User: The target is Stage 0 sporulation protein M from Kurthia, or possibly one domain of it.

Target sequence: MYTTKIVKDEMEITTIVDQAEVAFGENLSGTVYIEGCEDEAKIDFIQLEVVRKDRITGDEKTLLKHDIQMVGNVKSKQAEMIVFEIVPDDRWMEEPTTSELILRTSLQLFGEEIMRAEDNFVYNNQ

Starting minibinder: EEERRRRKDDLEELKLEFLVIMSRHLKEAIRRNPRDAPEVKARFDKLFRKFRDARDGGDIPAAEEVLRELVEAAREVLRQ

Co-folded model of the target and the binder:
């Protein structure tokens, strides 16, 4: 289990992954936790990406994008917890010795540069 | 000064533990009883606000007590 965090102004976005080692056929699952957002209209999108990265060259290939849908307004004194499940596909097993899998959280605020936080996870660790 | 920094680190670690417990058990509640999930979420949100109040006051024992309340509430959810 791991967490990554994006901090912008008073806002914190924490991505929590239930298990960093995902068994074959099981979903990559977790929760995105949003705190301190006073104006949700400022958020363009929050997105999770599954990325395969070559260990030597650093070349990246995005395998999947998963949008985080906010179910209600995030308010200054409240937090929002959004559960996610990402279904694996065959590409998660490609190039297992030369590449690694990354779950990346991206935050885009209107009029600002995109912010990212990421960490590795393992799929099909038999 | 260093004690203030250490206290902040301890409280941040407690916050992460709190979030992990909430995340894990809210997901289990959704899986078991999807219709009850909004009520479970509301219970956990209330407990988190209580935790946050204790954290903002720097009251580590109070924050730890709220974490224990969360664990008990989570056990109740699993017994359903």
């Amino acid at each position: 289990m791991y967490t990554t965090k994006i901090v912008k102004d008073e806002m914190e976005i924490t991505t929590i992954v239930d298990q960093a080692e995902v068994a074959f056929g099981e979903n990559l699952s977790g929760t995105v936790y949003i705190e301190g957002c006073e104006d949700e209209a400022k958020i363009d999108f929050i997105q999770l990406e599954v990325v395969r990265k070559d260990r030597i060259t650093g070349d990246e290939k995005t395998l999947l994008k998963h949008d985080i849908q906010m179910v209600g307004n995030v308010k200054s004194k409240q937090a929002e917890m959004i559960v996610f499940e990402i279904v694996p596909d065959d590409r998660w097993m490609e190039e297992p010795t030369t590449s690694e899998l990354i779950l990346r959280t991206s935050l885009q605020l209107f009029g600002e540069e995109i912010m990212r936080a990421e960490d590795n996870f393992v799929y099909n660790n038999q | 000064e260093e004690e203030r920094r250490r206290r902040k680190d301890d409280l941040e670690e407690l916050k992460l533990e709190f979030l992990v417990i909430m995340s894990r058990h809210l997901k289990e509640a959704i899986r078991r009883n999807p219709r009850d999930a909004p009520e479970v979420k509301a219970r956990f949100d209330k407990l988190f606000r209580k935790f946050r109040d204790a954290r903002d006051g720097g009251d580590i024992p109070a924050a730890e007590e709220v974490l224990r309340e969360l664990v008990e509430a989570a056990r109740e959810v699993l017994r359903q």

All structures and outcomes here are computed, and none has been tested in the lab.

What does the first step, K41Q in the binder's second helix, do?

Model: Predicted binding is about the same. The model cannot place the binder reliably with either lysine or glutamine here, so there are no contacts to compare. The starting design remains the reference, the best so far.

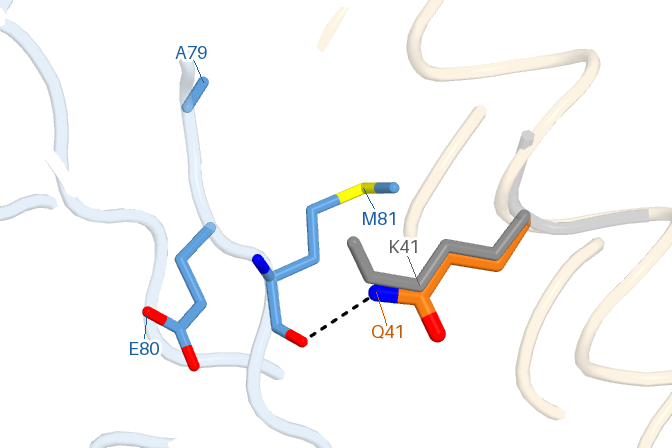
K41Q near the target's Ala79, Glu80 and Met81, with the old side chain gray, the new one orange and target residues blue. These views use one predicted model apiece and draw its polar contacts as dashes; a bond that most other predictions lack is treated as absent in the text.

User: What about R52M, in the same helix?

Model: The design is about as likely to bind as before, by the model. Trading the positive charge for a flexible nonpolar side chain leaves its placement uncertain.

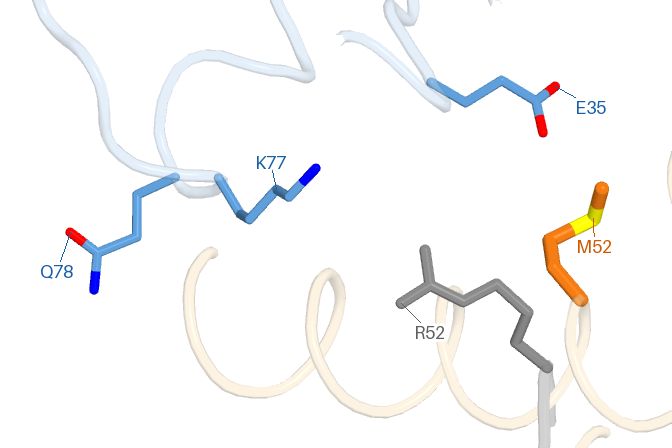
R52M beside the target's Glu35, Lys77 and Gln78.

User: And R52L?

Model: It performs on a par with the reference in silico. Branched leucine also yields no dependable binding arrangement, so neither swap at this position is kept.

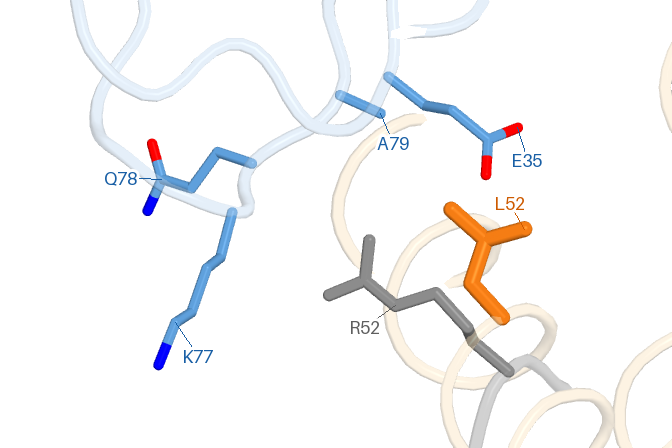
R52L beside the target's Glu35, Lys77, Gln78 and Ala79.

User: What happens with S23T, K41Q, D45L and R49D together?

Model: This design is predicted to bind more tightly and becomes the reference. A defined interface now appears. In the first helix, Thr23 hydrogen-bonds to the target's Tyr33. In the second, Gln41 and Leu45 rest against the target's Met81, with Gln41 also hydrogen-bonding to its backbone, while Asp49 meets the target's Gln78.

Leucine plausibly suits a methionine neighbor better than charged aspartate does, but no single swap can take the credit. K41Q alone made no clear difference.

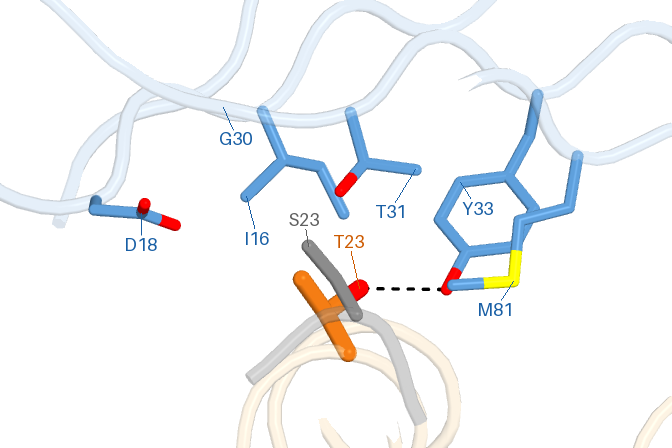
S23T among the target's Ile16, Asp18, Gly30, Thr31, Tyr33 and Met81.

User: Next come E12Q, L16F, L26R and L45I. How do they fare?

Model: The design is far less likely to bind, by the model, and its placement becomes unreliable. In the reference, the binder's Glu12 forms a salt bridge with the target's Lys5, Leu16 contacts the target's Thr3, and Leu26 and Leu45 lie against the target's Met81. Neutralizing the salt bridge or putting arginine on a nonpolar patch could each hurt, though this step cannot separate the causes.

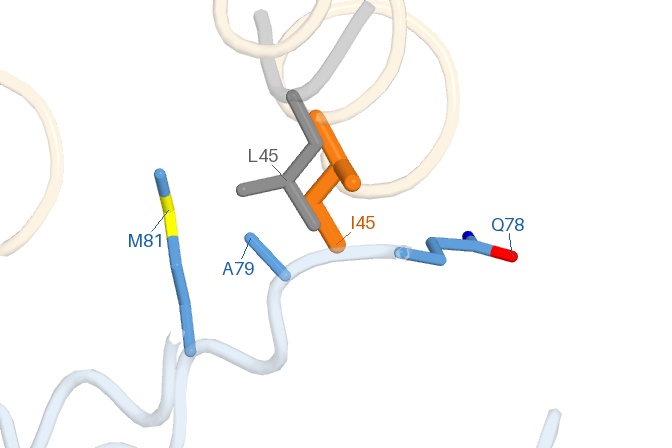
L45I near the target's Gln78, Ala79 and Met81.

User: What does L19G do, in the first helix?

Model: It underperforms the reference in silico. Leu19 nestles against the target's Thr14, Ile16 and Tyr33, and with glycine the binder has no trustworthy position. Glycine probably leaves that surface uncovered and may also loosen the helix.

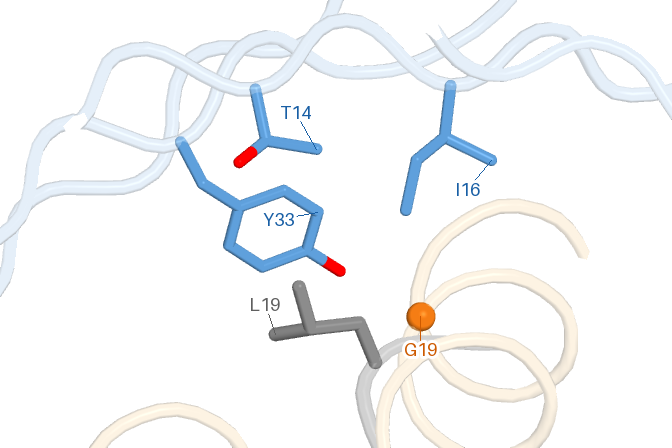
L19G facing the target's Thr14, Ile16 and Tyr33.

User: And K15I, a turn earlier?

Model: The binder is predicted to bind more weakly. Lys15 forms salt bridges with the target's Glu12 and Glu35, despite sitting near the target's positive Lys5. Isoleucine makes no lasting contact. Packing shifts elsewhere, with gains around the target's Val74, Lys75 and Val83 and losses at Thr14 and Tyr33. The acidic pair appears to favor a positive partner.

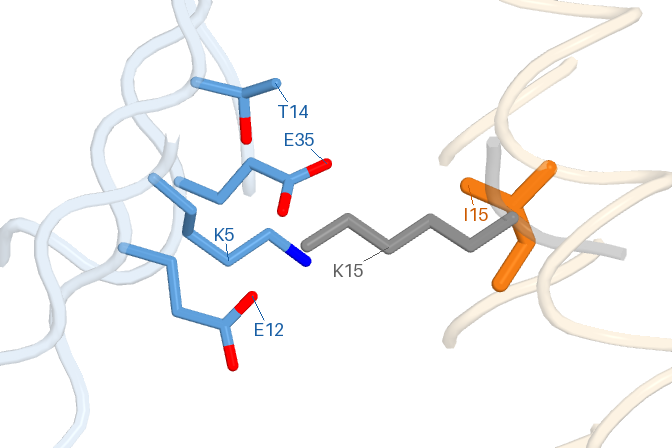
K15I near the target's Lys5, Glu12, Thr14 and Glu35.

User: How about K27T, further along that helix?

Model: It outperforms the reference by a wide margin in silico and replaces it. Lys27 makes a salt bridge with the target's Asp18 and reaches Gly30 and Val83 as well. Threonine touches only Asp18, through a hydrogen bond and packing. Meanwhile, the binder's Thr23 gains contact with the target's Ile16, Gly30 and Thr31. The shorter side chain may let the helix settle more snugly, outweighing the lost salt bridge.

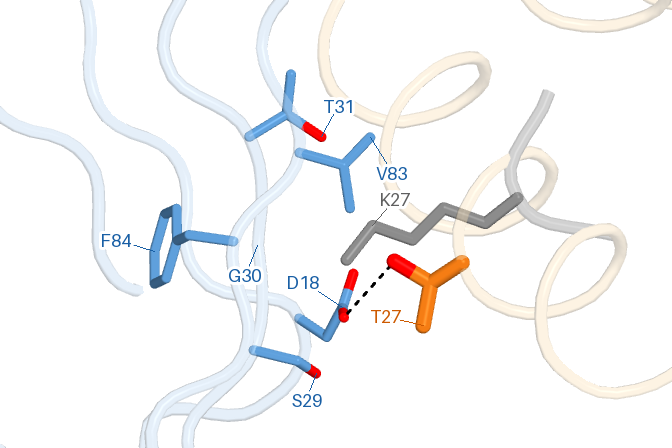
K27T among the target's Asp18, Ser29, Gly30, Thr31, Val83 and Phe84.

User: What about combining K15E, T23Q, Q41T and R52T?

Model: Predicted binding is much weaker, and the model no longer settles on an arrangement. K15E puts a negative charge beside the target's Glu12 and Glu35, and R52T removes another salt bridge to Glu35. Glutamine may crowd the spot where Thr23 bonds to the target's Tyr33, while threonine may fall short of the Met81 backbone that Gln41 reaches. Any of these could contribute.

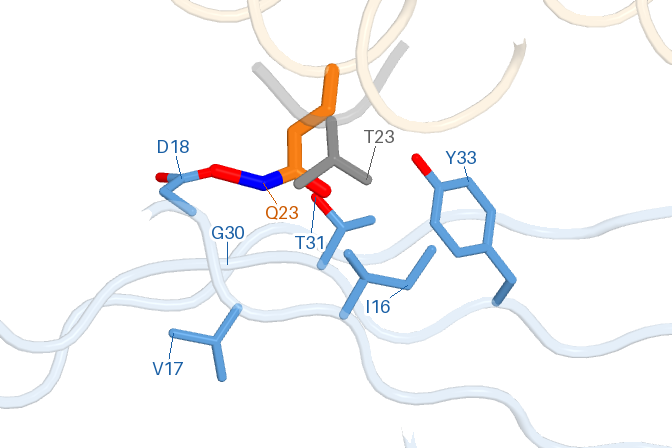
T23Q among the target's Ile16, Val17, Asp18, Gly30, Thr31 and Tyr33.

User: What does V20E do, in the first helix?

Model: By the model, it makes binding less likely. Val20 only grazes the target's Met1 and Ile16. Glutamate leans on Met1, and the binder's Thr23 loses touch with the target's Thr31. A charge may be unwelcome beside these nonpolar side chains.

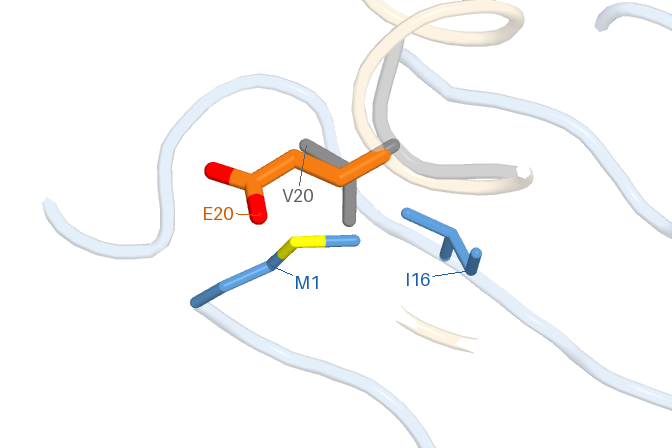
V20E next to the target's Met1 and Ile16.

User: And L26W, F44Y, F48R and R52Q as one step?

Model: They underperform badly in silico, leaving the binder's position in doubt. In the reference, Leu26 covers the target's Met81 and Val83, and Phe44 just brushes Met81. Phe48 lies against the target's Glu35 and Ala79, and Arg52 pairs with Glu35. The swaps alter nonpolar packing and remove a salt bridge at once, so the cause is unresolved.

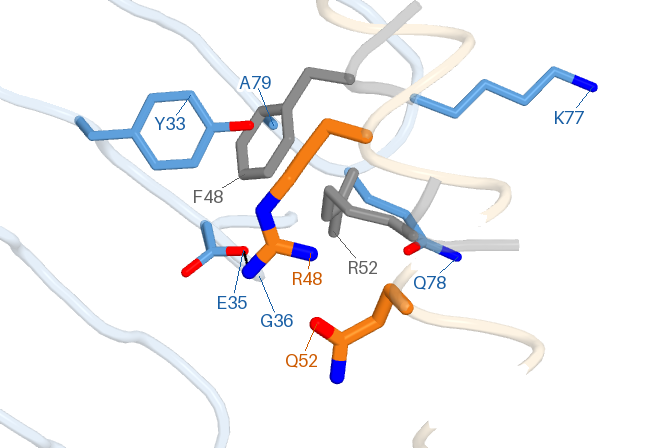
R52Q and F48R near the target's Tyr33, Glu35, Gly36, Lys77, Gln78 and Ala79.

User: How do T23S, R24L, P38A and E72A fare?

Model: The design is predicted to bind far more weakly. Ser23 still touches the target's Ile16 and Tyr33 and adds hydrogen bonds to Asp18 and Thr31, though it loses threonine's packing against Gly30 and Thr31. Leu24 contacts the target's Met1 and Asp18, where arginine only skims Asp18. Ala38 grazes the target's Val74, and position 72, in the third helix, stays out of contact. These contacts do not explain so large a drop.

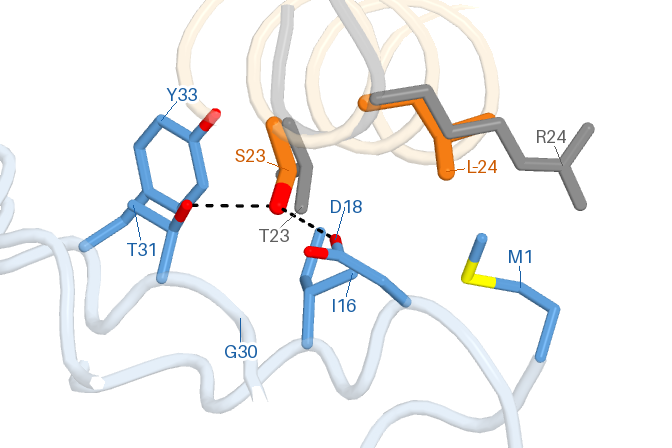
T23S and R24L near the target's Met1, Ile16, Asp18, Gly30, Thr31 and Tyr33.

User: What about L26W by itself?

Model: It is less likely to bind than the reference, by the model. Tryptophan covers the target's Met81 and Val83 just as leucine does, but the binder's Thr23 loses the target's Gly30 and Thr31, and Arg52 stops packing against Glu35. The bulky ring may prop the binder away. The drop is smaller than in the combined step with L26W, suggesting the other swaps there added harm.

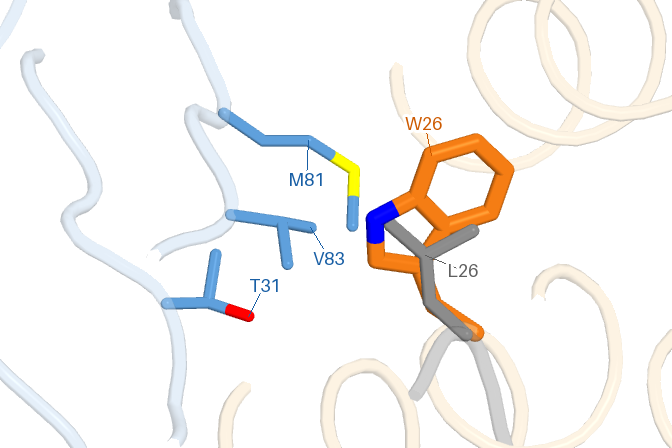
L26W against the target's Thr31, Met81 and Val83.

User: And T27P?

Model: Predicted binding weakens sharply, with no convincing placement left. Proline lacks the hydroxyl that Thr27 offers the target's Asp18. It also has no backbone hydrogen to donate within the helix, so it may distort this part of the binder.

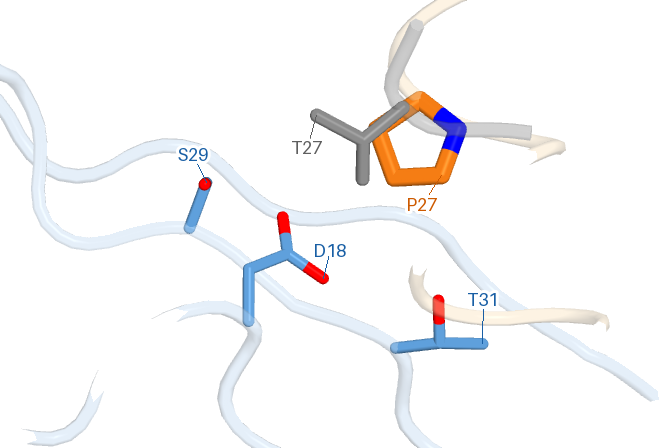
T27P near the target's Asp18, Ser29 and Thr31.

User: What does K15R do?

Model: It is predicted to bind more tightly and becomes the reference. Arginine keeps the salt bridges to the target's Glu12 and Glu35, still near Lys5, and adds a hydrogen bond to Thr14. Its broad charged tip probably serves these partners together better than lysine's does, although the binder's Arg52 loses its packing against Glu35.

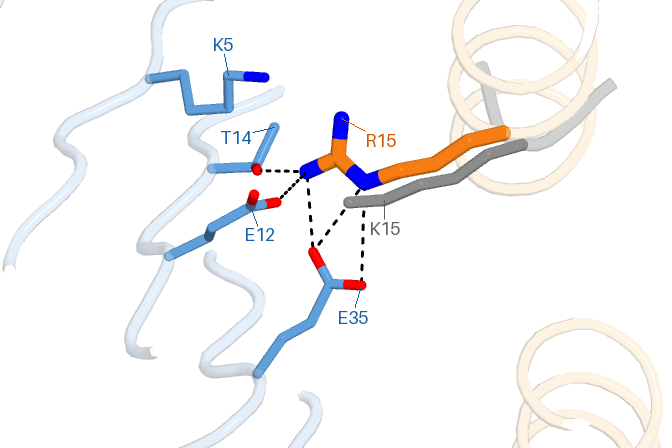
K15R near the target's Lys5, Glu12, Thr14 and Glu35.

User: How does V20E fare on this reference?

Model: It underperforms in silico again and is not kept. Val20 now rests against the target's Ile16, a contact that glutamate trades for Met1. The binder's Asp49 and Arg52 gain backbone hydrogen bonds to the target's Ala79 and Lys77, respectively, but Met22 and Gln41 lose packing against the target's Met81. Both attempts suggest that a small nonpolar residue fits better here.

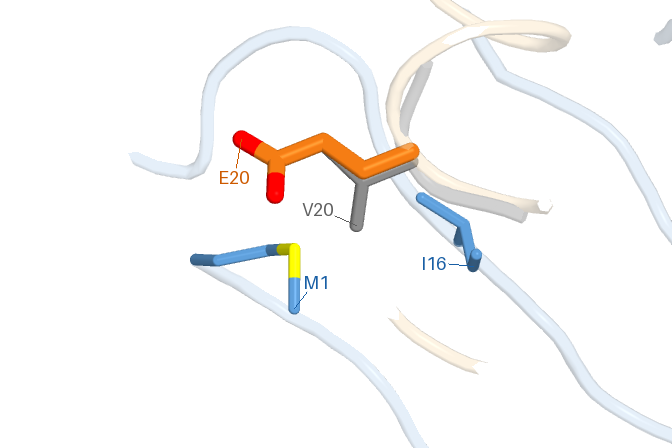
V20E beside the target's Met1 and Ile16.

User: Which design comes out best, and what does this target want?

Model: The best carries K15R, S23T, K27T, K41Q, D45L and R49D. It far outperforms the start in silico, and its interface is predicted with confidence.

Final sequence: EEERRRRKDDLEELRLEFLVIMTRHLTEAIRRNPRDAPEVQARFLKLFDKFRDARDGGDIPAAEEVLRELVEAAREVLRQ

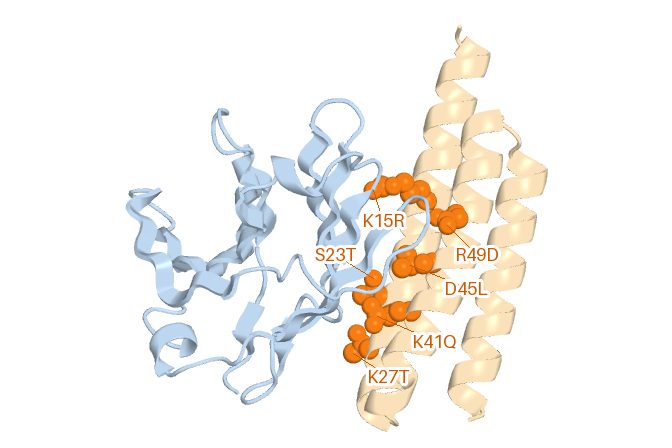
The final complex, with the target pale blue, the binder pale orange and the side chains that differ from the start as orange spheres.

The predictions favor a nonpolar center with polar contacts around it. On the binder's first helix, Leu19 and Val20 cover the target's surface around Ile16, while Met22, Leu26 and Ile30 span the target's Tyr33, Met81 and Val83. Compact threonines at positions 23 and 27 hydrogen-bond to the target's Tyr33 and Asp18. Position 15 favors a positive residue, best of those tried arginine, facing the target's Glu12 and Glu35, and the binder's Glu12 pairs with the target's Lys5.

On the second helix, Leu45 and Phe48 pack around the target's Ala79, and Gln41 bonds to the target's Met81 backbone. Asp49 and Asp53 engage the target's loop around Gln78, while Arg52 and Arg55 pair with the target's Glu35 and Glu12. These roles rest on modelled contacts and combined swaps, so they are less certain.

Single swaps argue against isoleucine at binder position 15, glycine at 19, glutamate at 20, tryptophan at 26, and proline or the original lysine at 27. The predictions favor side chains that fit without unseating their neighbors, even at the cost of a salt bridge.